The target is D,D-heptose 1,7-bisphosphate phosphatase from Alphaproteobacteria.

Target sequence: MPETQPRRYALLDRDGTINLDTGYLADPAGFELLPGALAGLKRLVAAGFGLVVVTNQSGIARGLIRPEALEAIHERMCQLLAPHGIRFDAIEICPHGPEEGCDCRKPSPGMVRRAAARLGFDPTRAVVFGDKPSDMGLARAVGAMAVLIGDEAAAGASEPAPDLWAPDLDAAARLVIDGTPPA

Starting minibinder: QKEPEIESIGYYEFEDKDGKRKWLKLIVYRKDGKYYAPVMVYDNKSDSDDNKDHVKQLEDDSKEGLFKKLDEWLEEKFGVKYKDLKLLRKR

Predicted starting complex, target first:
């Protein structure tokens, strides 16, 4: 008899959710954690969530970001977070441009399906955190909860609509974790 | 490393010198006593992962100098100034 539920996963957008979105970030020195990102990630880990980054990086296809620069950016991200007990079980990247017809560019589910197959999690029990409508669409495509990092205006304009929204990842993580009714 | 101090995230629309509608996201933040502004200009209203038109990274020791550089760049690329942008929302 299984004694525990399979681990739930947080499926995290990178730009605009974890780090400041500077558009085609190509220099590791420009990687800046957003306010609330560290605290939010710590809450998710403390609550037992596994962590997966799912990120569209069309800058690769556009020739604006070299693949090795992206690797260096993700190494810096991991170096900033590891002292706080935060490790990503996967970093899934879509390097394609929007018109290439790939299966992985959000809202298409390919990055999540790959991570789920490799890590053995159920996407319908996962939570997508992201700041864009494509993240909400990804959540809908895989049956995950959709949480928008943004404001009321962004939530109201998002199609598909989020299930929840919050101004930063800390607030968003609290809503997801503390939303359980009292015993 | 300390988190940057975000002063504003603004979302704007404007019409460029060729009559084309554009959307702009401006982030103003401070780190280590300097001001920084990533500027992202889009060809569509959708808050998409695709930065279609132009991206600029501005920095200056002062907020006034930062906005002067913003005006210079906006005028060069689009024929507008910051005051010509229509604020849609700010967070």
């Amino acid at each position: 008899m299984p004694e525990t539920q399979p681990r739930r996963y947080a499926l995290l957008d990178r730009d605009g959710t974890i780090n400041l979105d500077t558009g085609y970030l190509a220099d590791p020195a420009g990687f800046e954690l957003l306010p609330g990102a560290l605290a939010g990630l710590k809450r998710l880990v403390a609550a037992g969530f596994g962590l997966v980054v799912v990120t569209n990086q069309s800058g690769i296809a556009r020739g604006l970001i070299r693949p090795e620069a992206l690797e260096a950016i993700h190494e810096r991200m991991c170096q900033l977070l590891a002292p706080h007990g935060i490790r990503f079980d996967a970093i899934e990247i879509c390097p394609h441009g929007p018109e290439e017809g790939c299966d992985c560019r959000k809202p298409s589910p390919g990055m999540v399906r790959r991570a789920a197959a490799r890590l053995g999690f159920d996407p319908t029990r996962a939570v997508v955190f992201g700041d864009k409508p494509s993240d909400m669409g990804l959540a809908r495509a895989v049956g995950a909860m959709a949480v928008l990092i943004g404001d009321e205006a962004a939530a109201g304009a998002s199609e598909p609509a989020p299930d929840l929204w919050a101004p930063d990842l800390d607030a968003a993580a609290r809503l997801v974790i503390d939303g359980t009714p009292p015993a | 490393q300390k988190e940057p101090e975000i002063e504003s995230i603004g979302y704007y629309e404007f019409e460029d010198k060729d009559g084309k509608r554009k959307w702009l996201k401006l982030i103003v933040y401070r780190k280590d006593g300097k001001y920084y502004a990533p500027v992202m200009v889009y060809d569509n209203k959708s808050d998409s992962d695709d930065n279609k038109d132009h991206v600029k990274q501005l920095e200056d020791d002062s907020k006034e100098g930062l906005f002067k550089k913003l005006d210079e760049w906006l005028e060069e690329k689009f024929g507008v100034k910051y005051k010509d942008l229509k604020l849609l929302r700010k967070r």

Every structure and every effect on binding described here was computed, not measured.

## Variant 1

Asp49Arg/Asp50His/Arg89Glu replaced three charged binder residues. Asp49 had grazed target Asn56, Arg105 and Lys132; Asp50 had contacted target Ser58 and Pro98 and formed a salt bridge with Arg105; Arg89 had paired with target Asp151. The combination was predicted to impair binding severely and was dropped. No reliable complex emerged, plausibly because the edits removed salt bridges and brought like charges together.

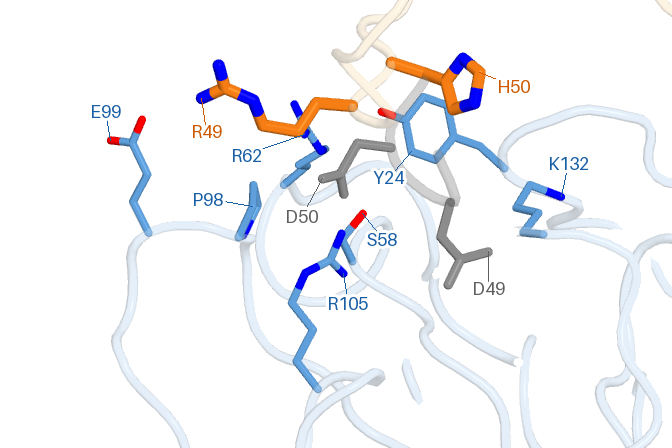
Asp49Arg/Asp50His laid onto the earlier design's pose near target Ser58, Arg105 and Lys132, with old side chains gray, new ones orange and target residues blue. These views use one predicted model apiece and draw its polar contacts as dashes; the description keeps to bonds found in a majority of the models.

## Variant 2

Pro4Leu/Asp50Glu changed two binder loop residues: Pro4, which lay against target Glu32, and Asp50, beside target Ser58, Pro98 and Arg105. Predicted affinity was much higher, and this became the parent sequence. Leu4 reached target Leu20 and Pro35 as well as Glu32. Glu50 lost the Ser58 hydrogen bond but kept the Arg105 salt bridge, and binder Asp49 also paired with Arg105. Added hydrophobic contact is a likely contributor, though neither edit was tested alone.

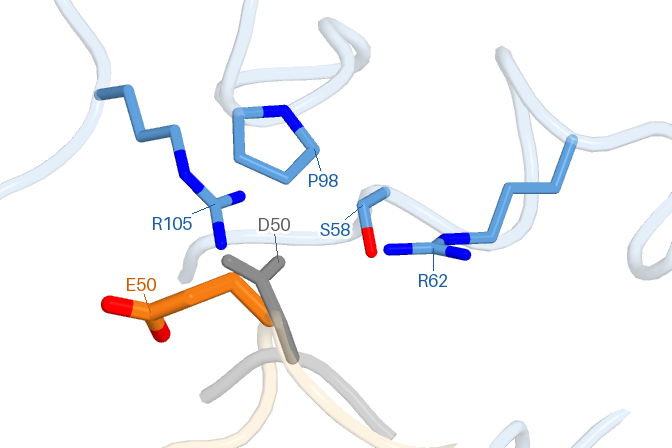
Asp50Glu with target Ser58, Arg62, Pro98 and Arg105.

## Variant 3

In Asp47Asn/Lys52Val/Gln57Tyr, the original binder residues had skimmed target Lys132, rested on Gly23 and Tyr24, and hydrogen-bonded to the Thr22 backbone, respectively. The variant came out behind in the prediction and was not kept. Asn47 had no stable partner, Val52 retained only target Tyr24, and Tyr57 touched Thr22 without the hydrogen bond. Binder Leu4 and Val55 also lost packing, which gains at binder Glu3 apparently did not offset.

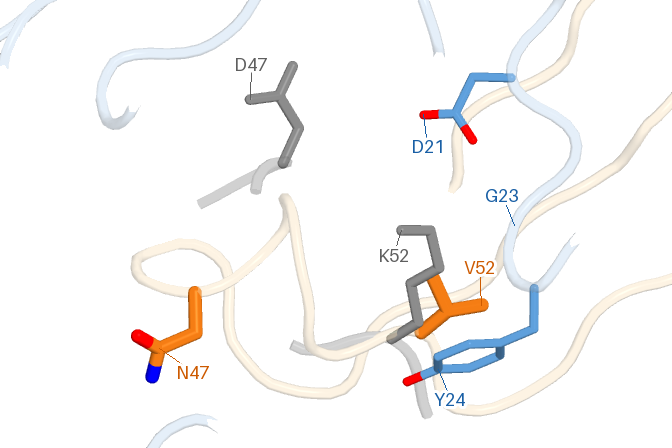
Lys52Val and Asp47Asn, shown with target Asp21, Gly23 and Tyr24.

## Variant 4

Lys52Pro altered only the binder loop residue lying over target Gly23 and Tyr24. It was computed to be favorable and joined the parent sequence. Pro52 sat against target Tyr24, while its backbone hydrogen-bonded to Tyr24 and Arg62. Binder Glu50 gained hydrogen bonds to target Asn56 and Ser134 but left Pro98, and binder Asp49 lost its salt bridge. Proline restricts backbone motion, so it may have held the loop in a shape suited to this polar site.

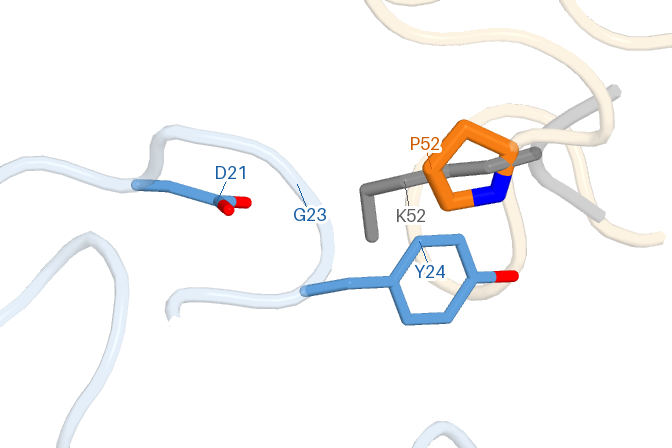
Lys52Pro beside target Asp21, Gly23 and Tyr24.

## Variant 5

Ile6Leu/Pro52Ser changed the binder strand residue touching target Pro35 and the proline against target Tyr24. Predicted affinity was lower, so the parent sequence stood. Leu6 hardly reached Pro35, and Ser52 kept the backbone hydrogen bonds but lost the packing against Tyr24. Either loss could be responsible, suggesting that side-chain shape mattered even with those hydrogen bonds intact.

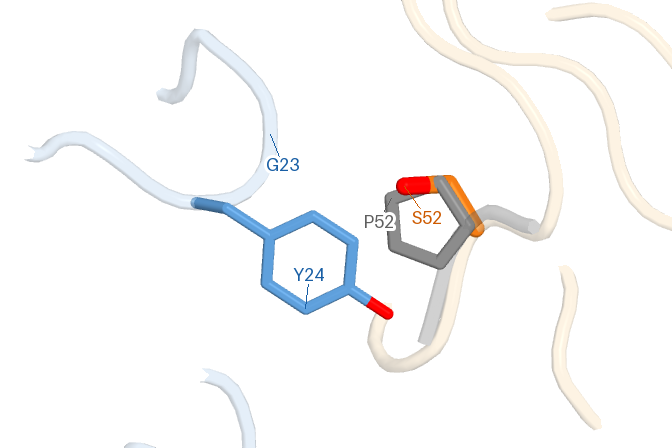
Pro52Ser next to target Gly23 and Tyr24.

## Variant 6

Lys25Arg lengthened a binder strand residue in marginal contact with target Asp21 and Asp131. The prediction was essentially unchanged, and the edit was not adopted. Arg25 formed a salt bridge with target Asp21, but exposed ion pairs often gain little over interacting with water.

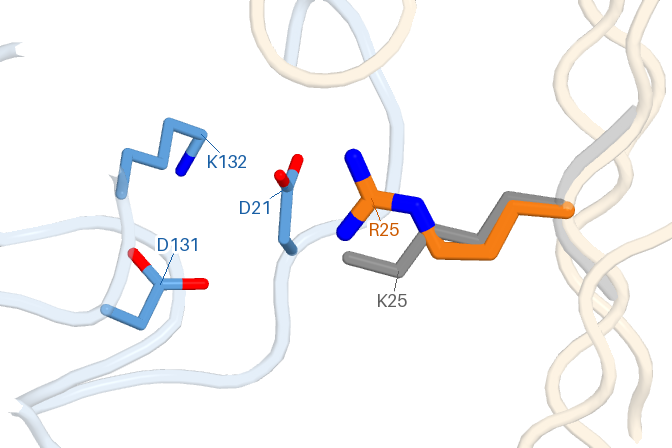
Lys25Arg with target Asp21, Asp131 and Lys132.

## Variant 7

Tyr29Trp/Pro52Lys/Gln57Ile affected the binder's contacts with target Leu20, with Tyr24 and Arg62, and with the Thr22 backbone, respectively. It came out far behind in the prediction and was discarded. The complex could not be modelled with confidence. Lys52 had been compatible with a complex earlier, so that reversal alone seems an insufficient explanation; the bulkier Trp29 or the nonpolar Ile57 may have added to it.

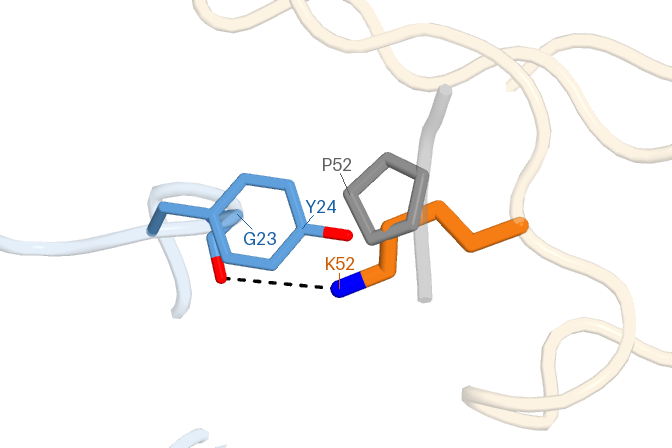
Pro52Lys near target Gly23 and Tyr24.

## Variant 8

Ile27Met/Lys31Arg made conservative swaps in one binder strand, where Ile27 touched target Leu20 and Lys31 formed a salt bridge with target Glu32. The pair was predicted to be harmful and was left out. Both new residues kept those interactions, although binder Met40 lost contact with target Thr22. The contacts do not clearly explain the result.

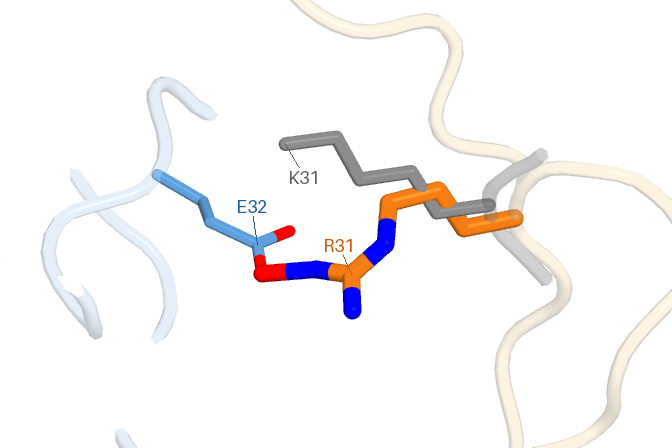
Lys31Arg and target Glu32.

## Variant 9

Arg89Lys shortened the binder strand residue that paired with target Asp151 and lay against Ala153. This was computed to be unfavorable, so arginine stayed. Lys89 preserved the salt bridge but lost Ala153, and binder Arg91 lost its packing against target Gly150 and Asp151. Charge alone was evidently not enough, and arginine's broader side chain probably supplied useful surface contact.

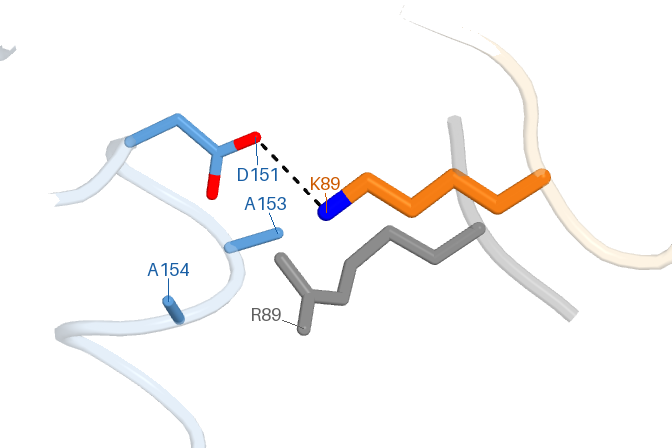
Arg89Lys with target Asp151, Ala153 and Ala154.

## Variant 10

Pro38Asn/Glu50Asp/Arg89Tyr spanned three sites. Binder Pro38 had touched target Thr22; Glu50 had engaged target Asn56, Arg105, Lys132 and Ser134; Arg89 had contacted target Asp151 and Ala153. The set was predicted to improve binding and became the parent sequence.

Asn38 kept target Thr22 and added a hydrogen bond to the Asp21 backbone. Asp50 retained the Arg105 salt bridge, touched Asn56 and made a backbone hydrogen bond to Ser58. Tyr89 gave up the salt bridge to cover target Ala153, Ala154 and Ala157, small helix residues that leave room for a flat ring. Elsewhere, binder Lys25 paired with target Asp21 and Asp131, while binder Gln57 lost its hydrogen bond. The new packing and polar contacts probably helped, but no single edit can take the credit.

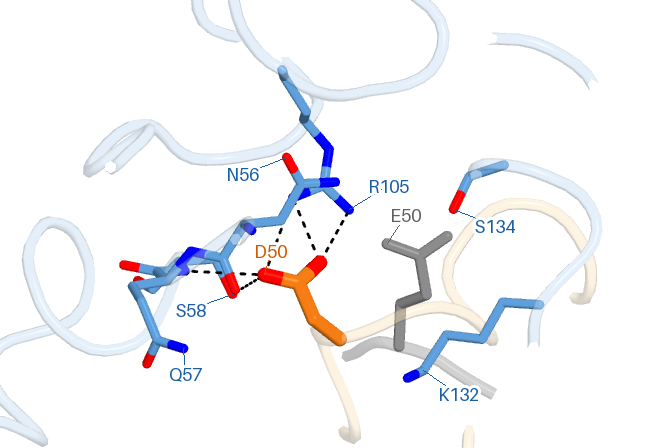
Glu50Asp among target Asn56, Ser58, Arg105, Lys132 and Ser134.

## Variant 11

Glu3Lys/Asp47His replaced two binder loop acids: Glu3, with no persistent target contact, and Asp47, against target Pro98. Predicted affinity was far lower, and neither edit was kept. No dependable binding geometry was found. Losing negative charge near the target's basic patch around Arg105 might matter, but the earlier contacts do not account for so large a change.

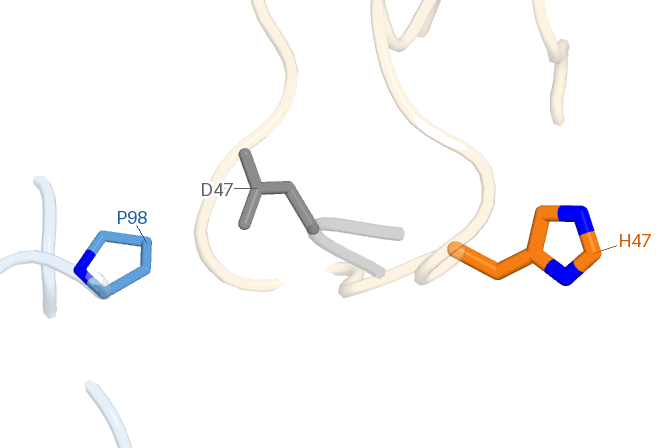
Asp47His laid onto the earlier design's pose beside target Pro98.

## Variant 12

In Ile6Tyr/Asn51Asp/Glu75Leu, binder Ile6 had touched target Leu34 and Pro35, Asn51 had touched Pro98 and hydrogen-bonded to Tyr24, Ser58 and Arg62, and the helix residue Glu75 had no regular partner. The variant came out behind in the prediction and was set aside. Tyr6 lost target Pro35, and Leu75 remained unengaged. Asp51 gained a salt bridge with target Arg105 but lost the bonds to Tyr24 and Arg62, and binder Asp50, Pro52 and Arg91 also lost contacts. Asparagine can both donate and accept hydrogen bonds, which may suit this network better.

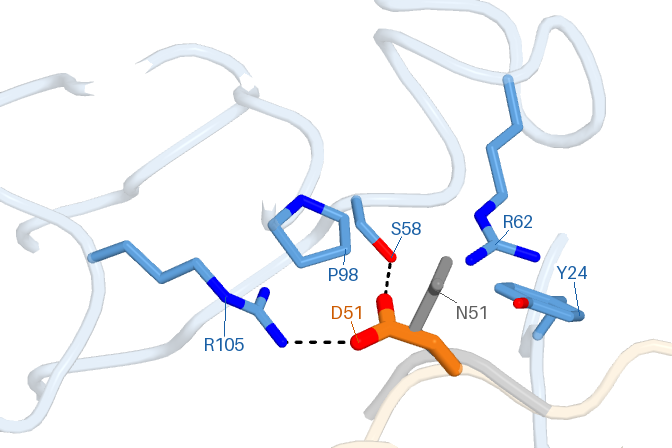
Asn51Asp with target Tyr24, Ser58, Arg62, Pro98 and Arg105.

## Variant 13

Tyr89Trp enlarged the binder ring covering target Ala153, Ala154 and Ala157. It was predicted to be harmless but no advance, and tyrosine stayed. Trp89 covered the same alanines, suggesting that either aromatic face was sufficient.

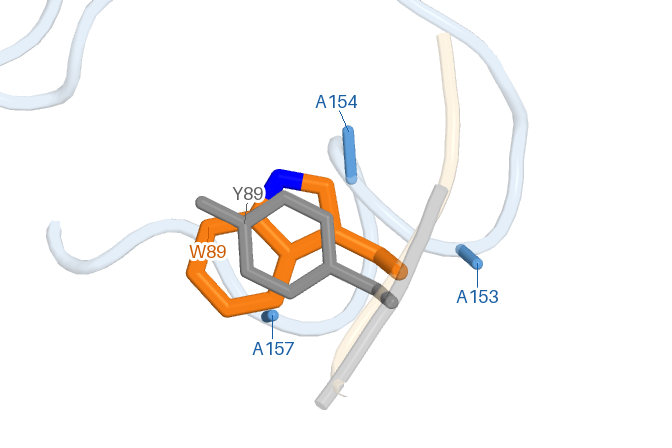
Tyr89Trp against target Ala153, Ala154 and Ala157.

## Variant 14

Asp49Trp/Asp53Tyr put aromatics in place of binder Asp49, which touched target Lys132 and hydrogen-bonded to Ser134, and Asp53, which brushed target Arg62. The change was computed to be strongly unfavorable and was rejected. The binder had no convincing placement, perhaps because bulky neutral rings fit poorly where small acids had faced basic residues.

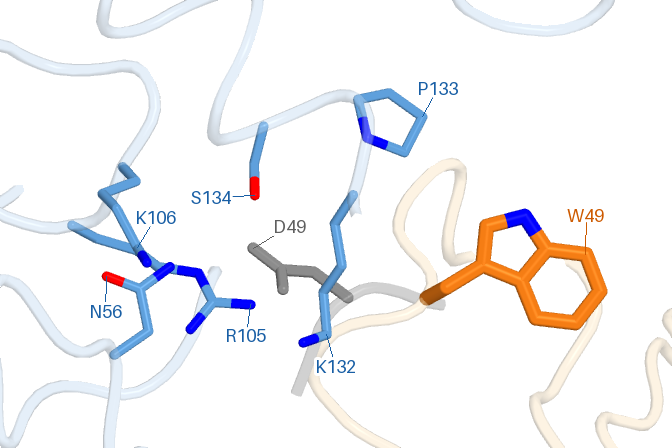
Asp49Trp laid onto the earlier design's pose near target Arg105, Lys132 and Ser134.

## Variant 15

Lys90Glu reversed a binder strand charge at the fringe of target Asp151, Ala153 and Ala154. Predicted affinity held about level, and the parent sequence was retained. Glu90 was just as peripheral, which probably explains why its charge mattered so little.

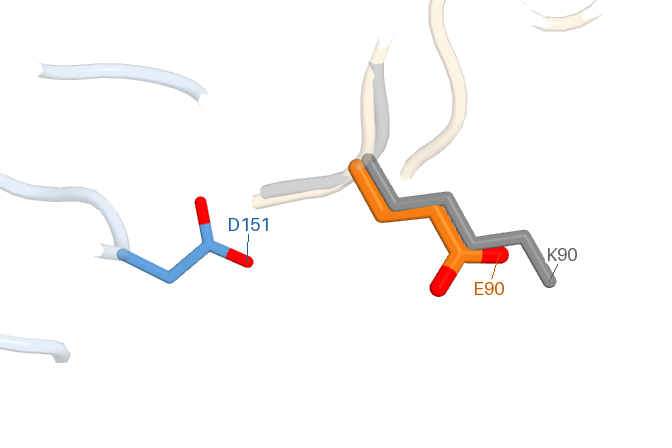
Lys90Glu near target Asp151.

## Variant 16

Leu4Tyr/Tyr11Phe changed binder Leu4, against target Glu32 and Pro35, and Tyr11, in faint contact with target Asp131. The pair was predicted to impair binding and was not carried forward. Tyr4 added packing and a backbone hydrogen bond at target Leu33, but binder Lys31 lost its packing against Glu32, and Phe11 made no lasting contact. Those losses may have outweighed the gains, though the contacts leave the cause uncertain.

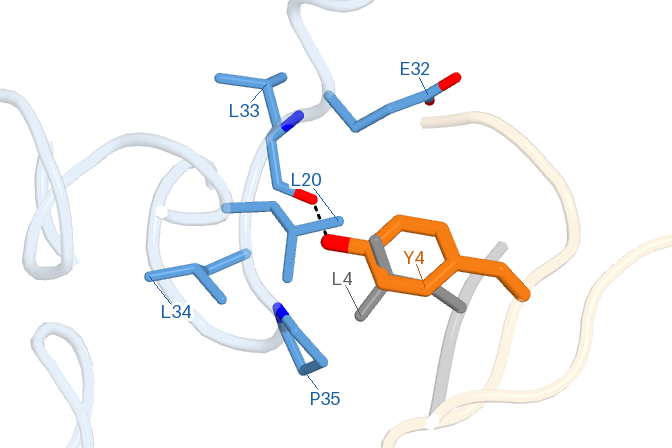
Leu4Tyr with target Leu20, Glu32, Leu33, Leu34 and Pro35.

## Variant 17

Leu4Thr/Asp47Ser placed small hydroxyl residues where the binder had touched target Glu32 and Pro35, and Pro98, respectively. It was predicted to be very harmful and was dropped. No trustworthy complex was obtained. Reduced hydrophobic contact at binder position 4 or the lost charge at 47 could each have contributed.

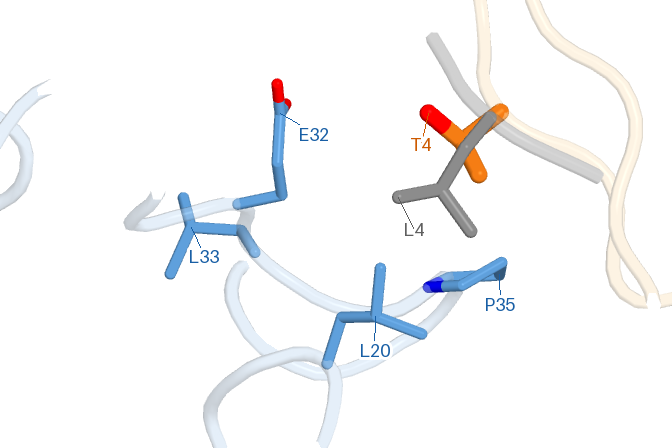
Leu4Thr laid onto the earlier design's pose near target Leu20, Glu32 and Pro35.

## Variant 18

Gln57Ser shortened the binder strand residue resting on target Thr22. The edit was computed to be neutral and was not taken up. Ser57 made no consistent contact, so Gln57, already without its hydrogen bond, had probably been contributing little.

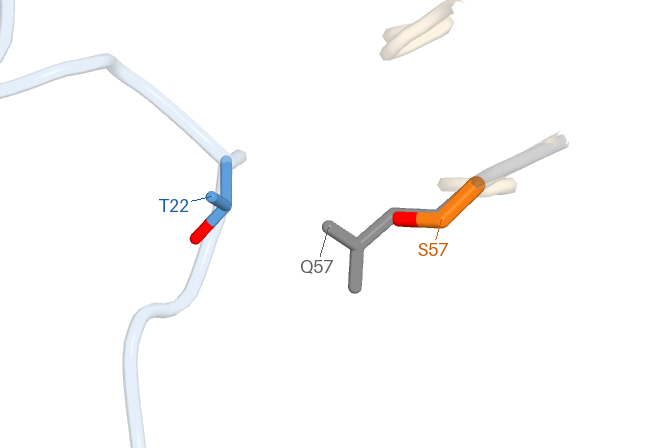
Gln57Ser beside target Thr22.

## The final design

Variant 10 was the best overall, with much higher predicted affinity than the start and a confidently modelled interface. Its net edits were Pro4Leu/Pro38Asn/Lys52Pro/Arg89Tyr, with position 50 back at aspartate.

Final sequence: QKELEIESIGYYEFEDKDGKRKWLKLIVYRKDGKYYANVMVYDNKSDSDDNPDHVKQLEDDSKEGLFKKLDEWLEEKFGVKYKDLKLLYKR

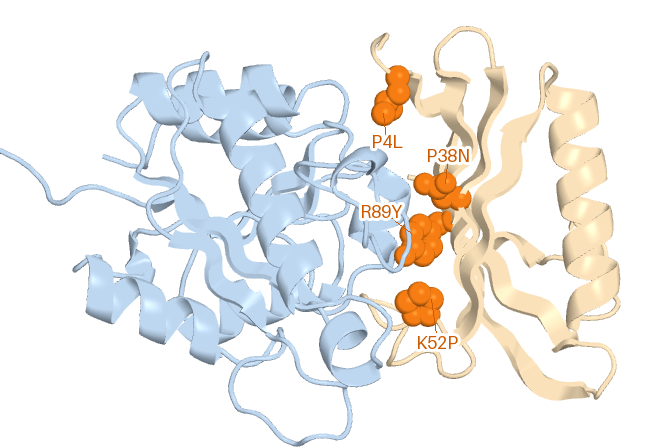
The whole final complex, with the target pale blue, the binder pale orange and side chains that differ from the start as orange spheres.

The predictions favored a compact, acidic binder loop against the target's polar, basic site. Asp49 faced target Lys132 and Ser134, Asp or Glu at 50 paired with Arg105, and Asn51 linked Tyr24, Ser58 and Arg62. Proline at binder position 52, against target Tyr24, was the only improvement isolated by a single edit.

Around target Leu20, Leu34 and Pro35, the favored designs offered hydrophobic surface from binder Leu4, Ile6, Ile27 and Tyr29, with Lys31 pairing with target Glu32. Near target Asp21 and Asp131, they carried a basic residue at 25 and the hydrogen-bonding Asn38, with Arg91 also reaching Asp131. The target's Ala153, Ala154 and Ala157 suited a broad side chain at binder position 89, Tyr or Trp alike. Binder positions 57 and 90 tolerated Ser and Glu, respectively.

The predictions argued against lysine in place of Arg89, and against trading packing or a hydrogen-bond network for charge alone. They also disfavored every variant that removed the acid at binder position 47, 49 or 50, replaced Ile6 or Pro52, or changed Leu4, although those edits always came with others and their individual costs remain uncertain.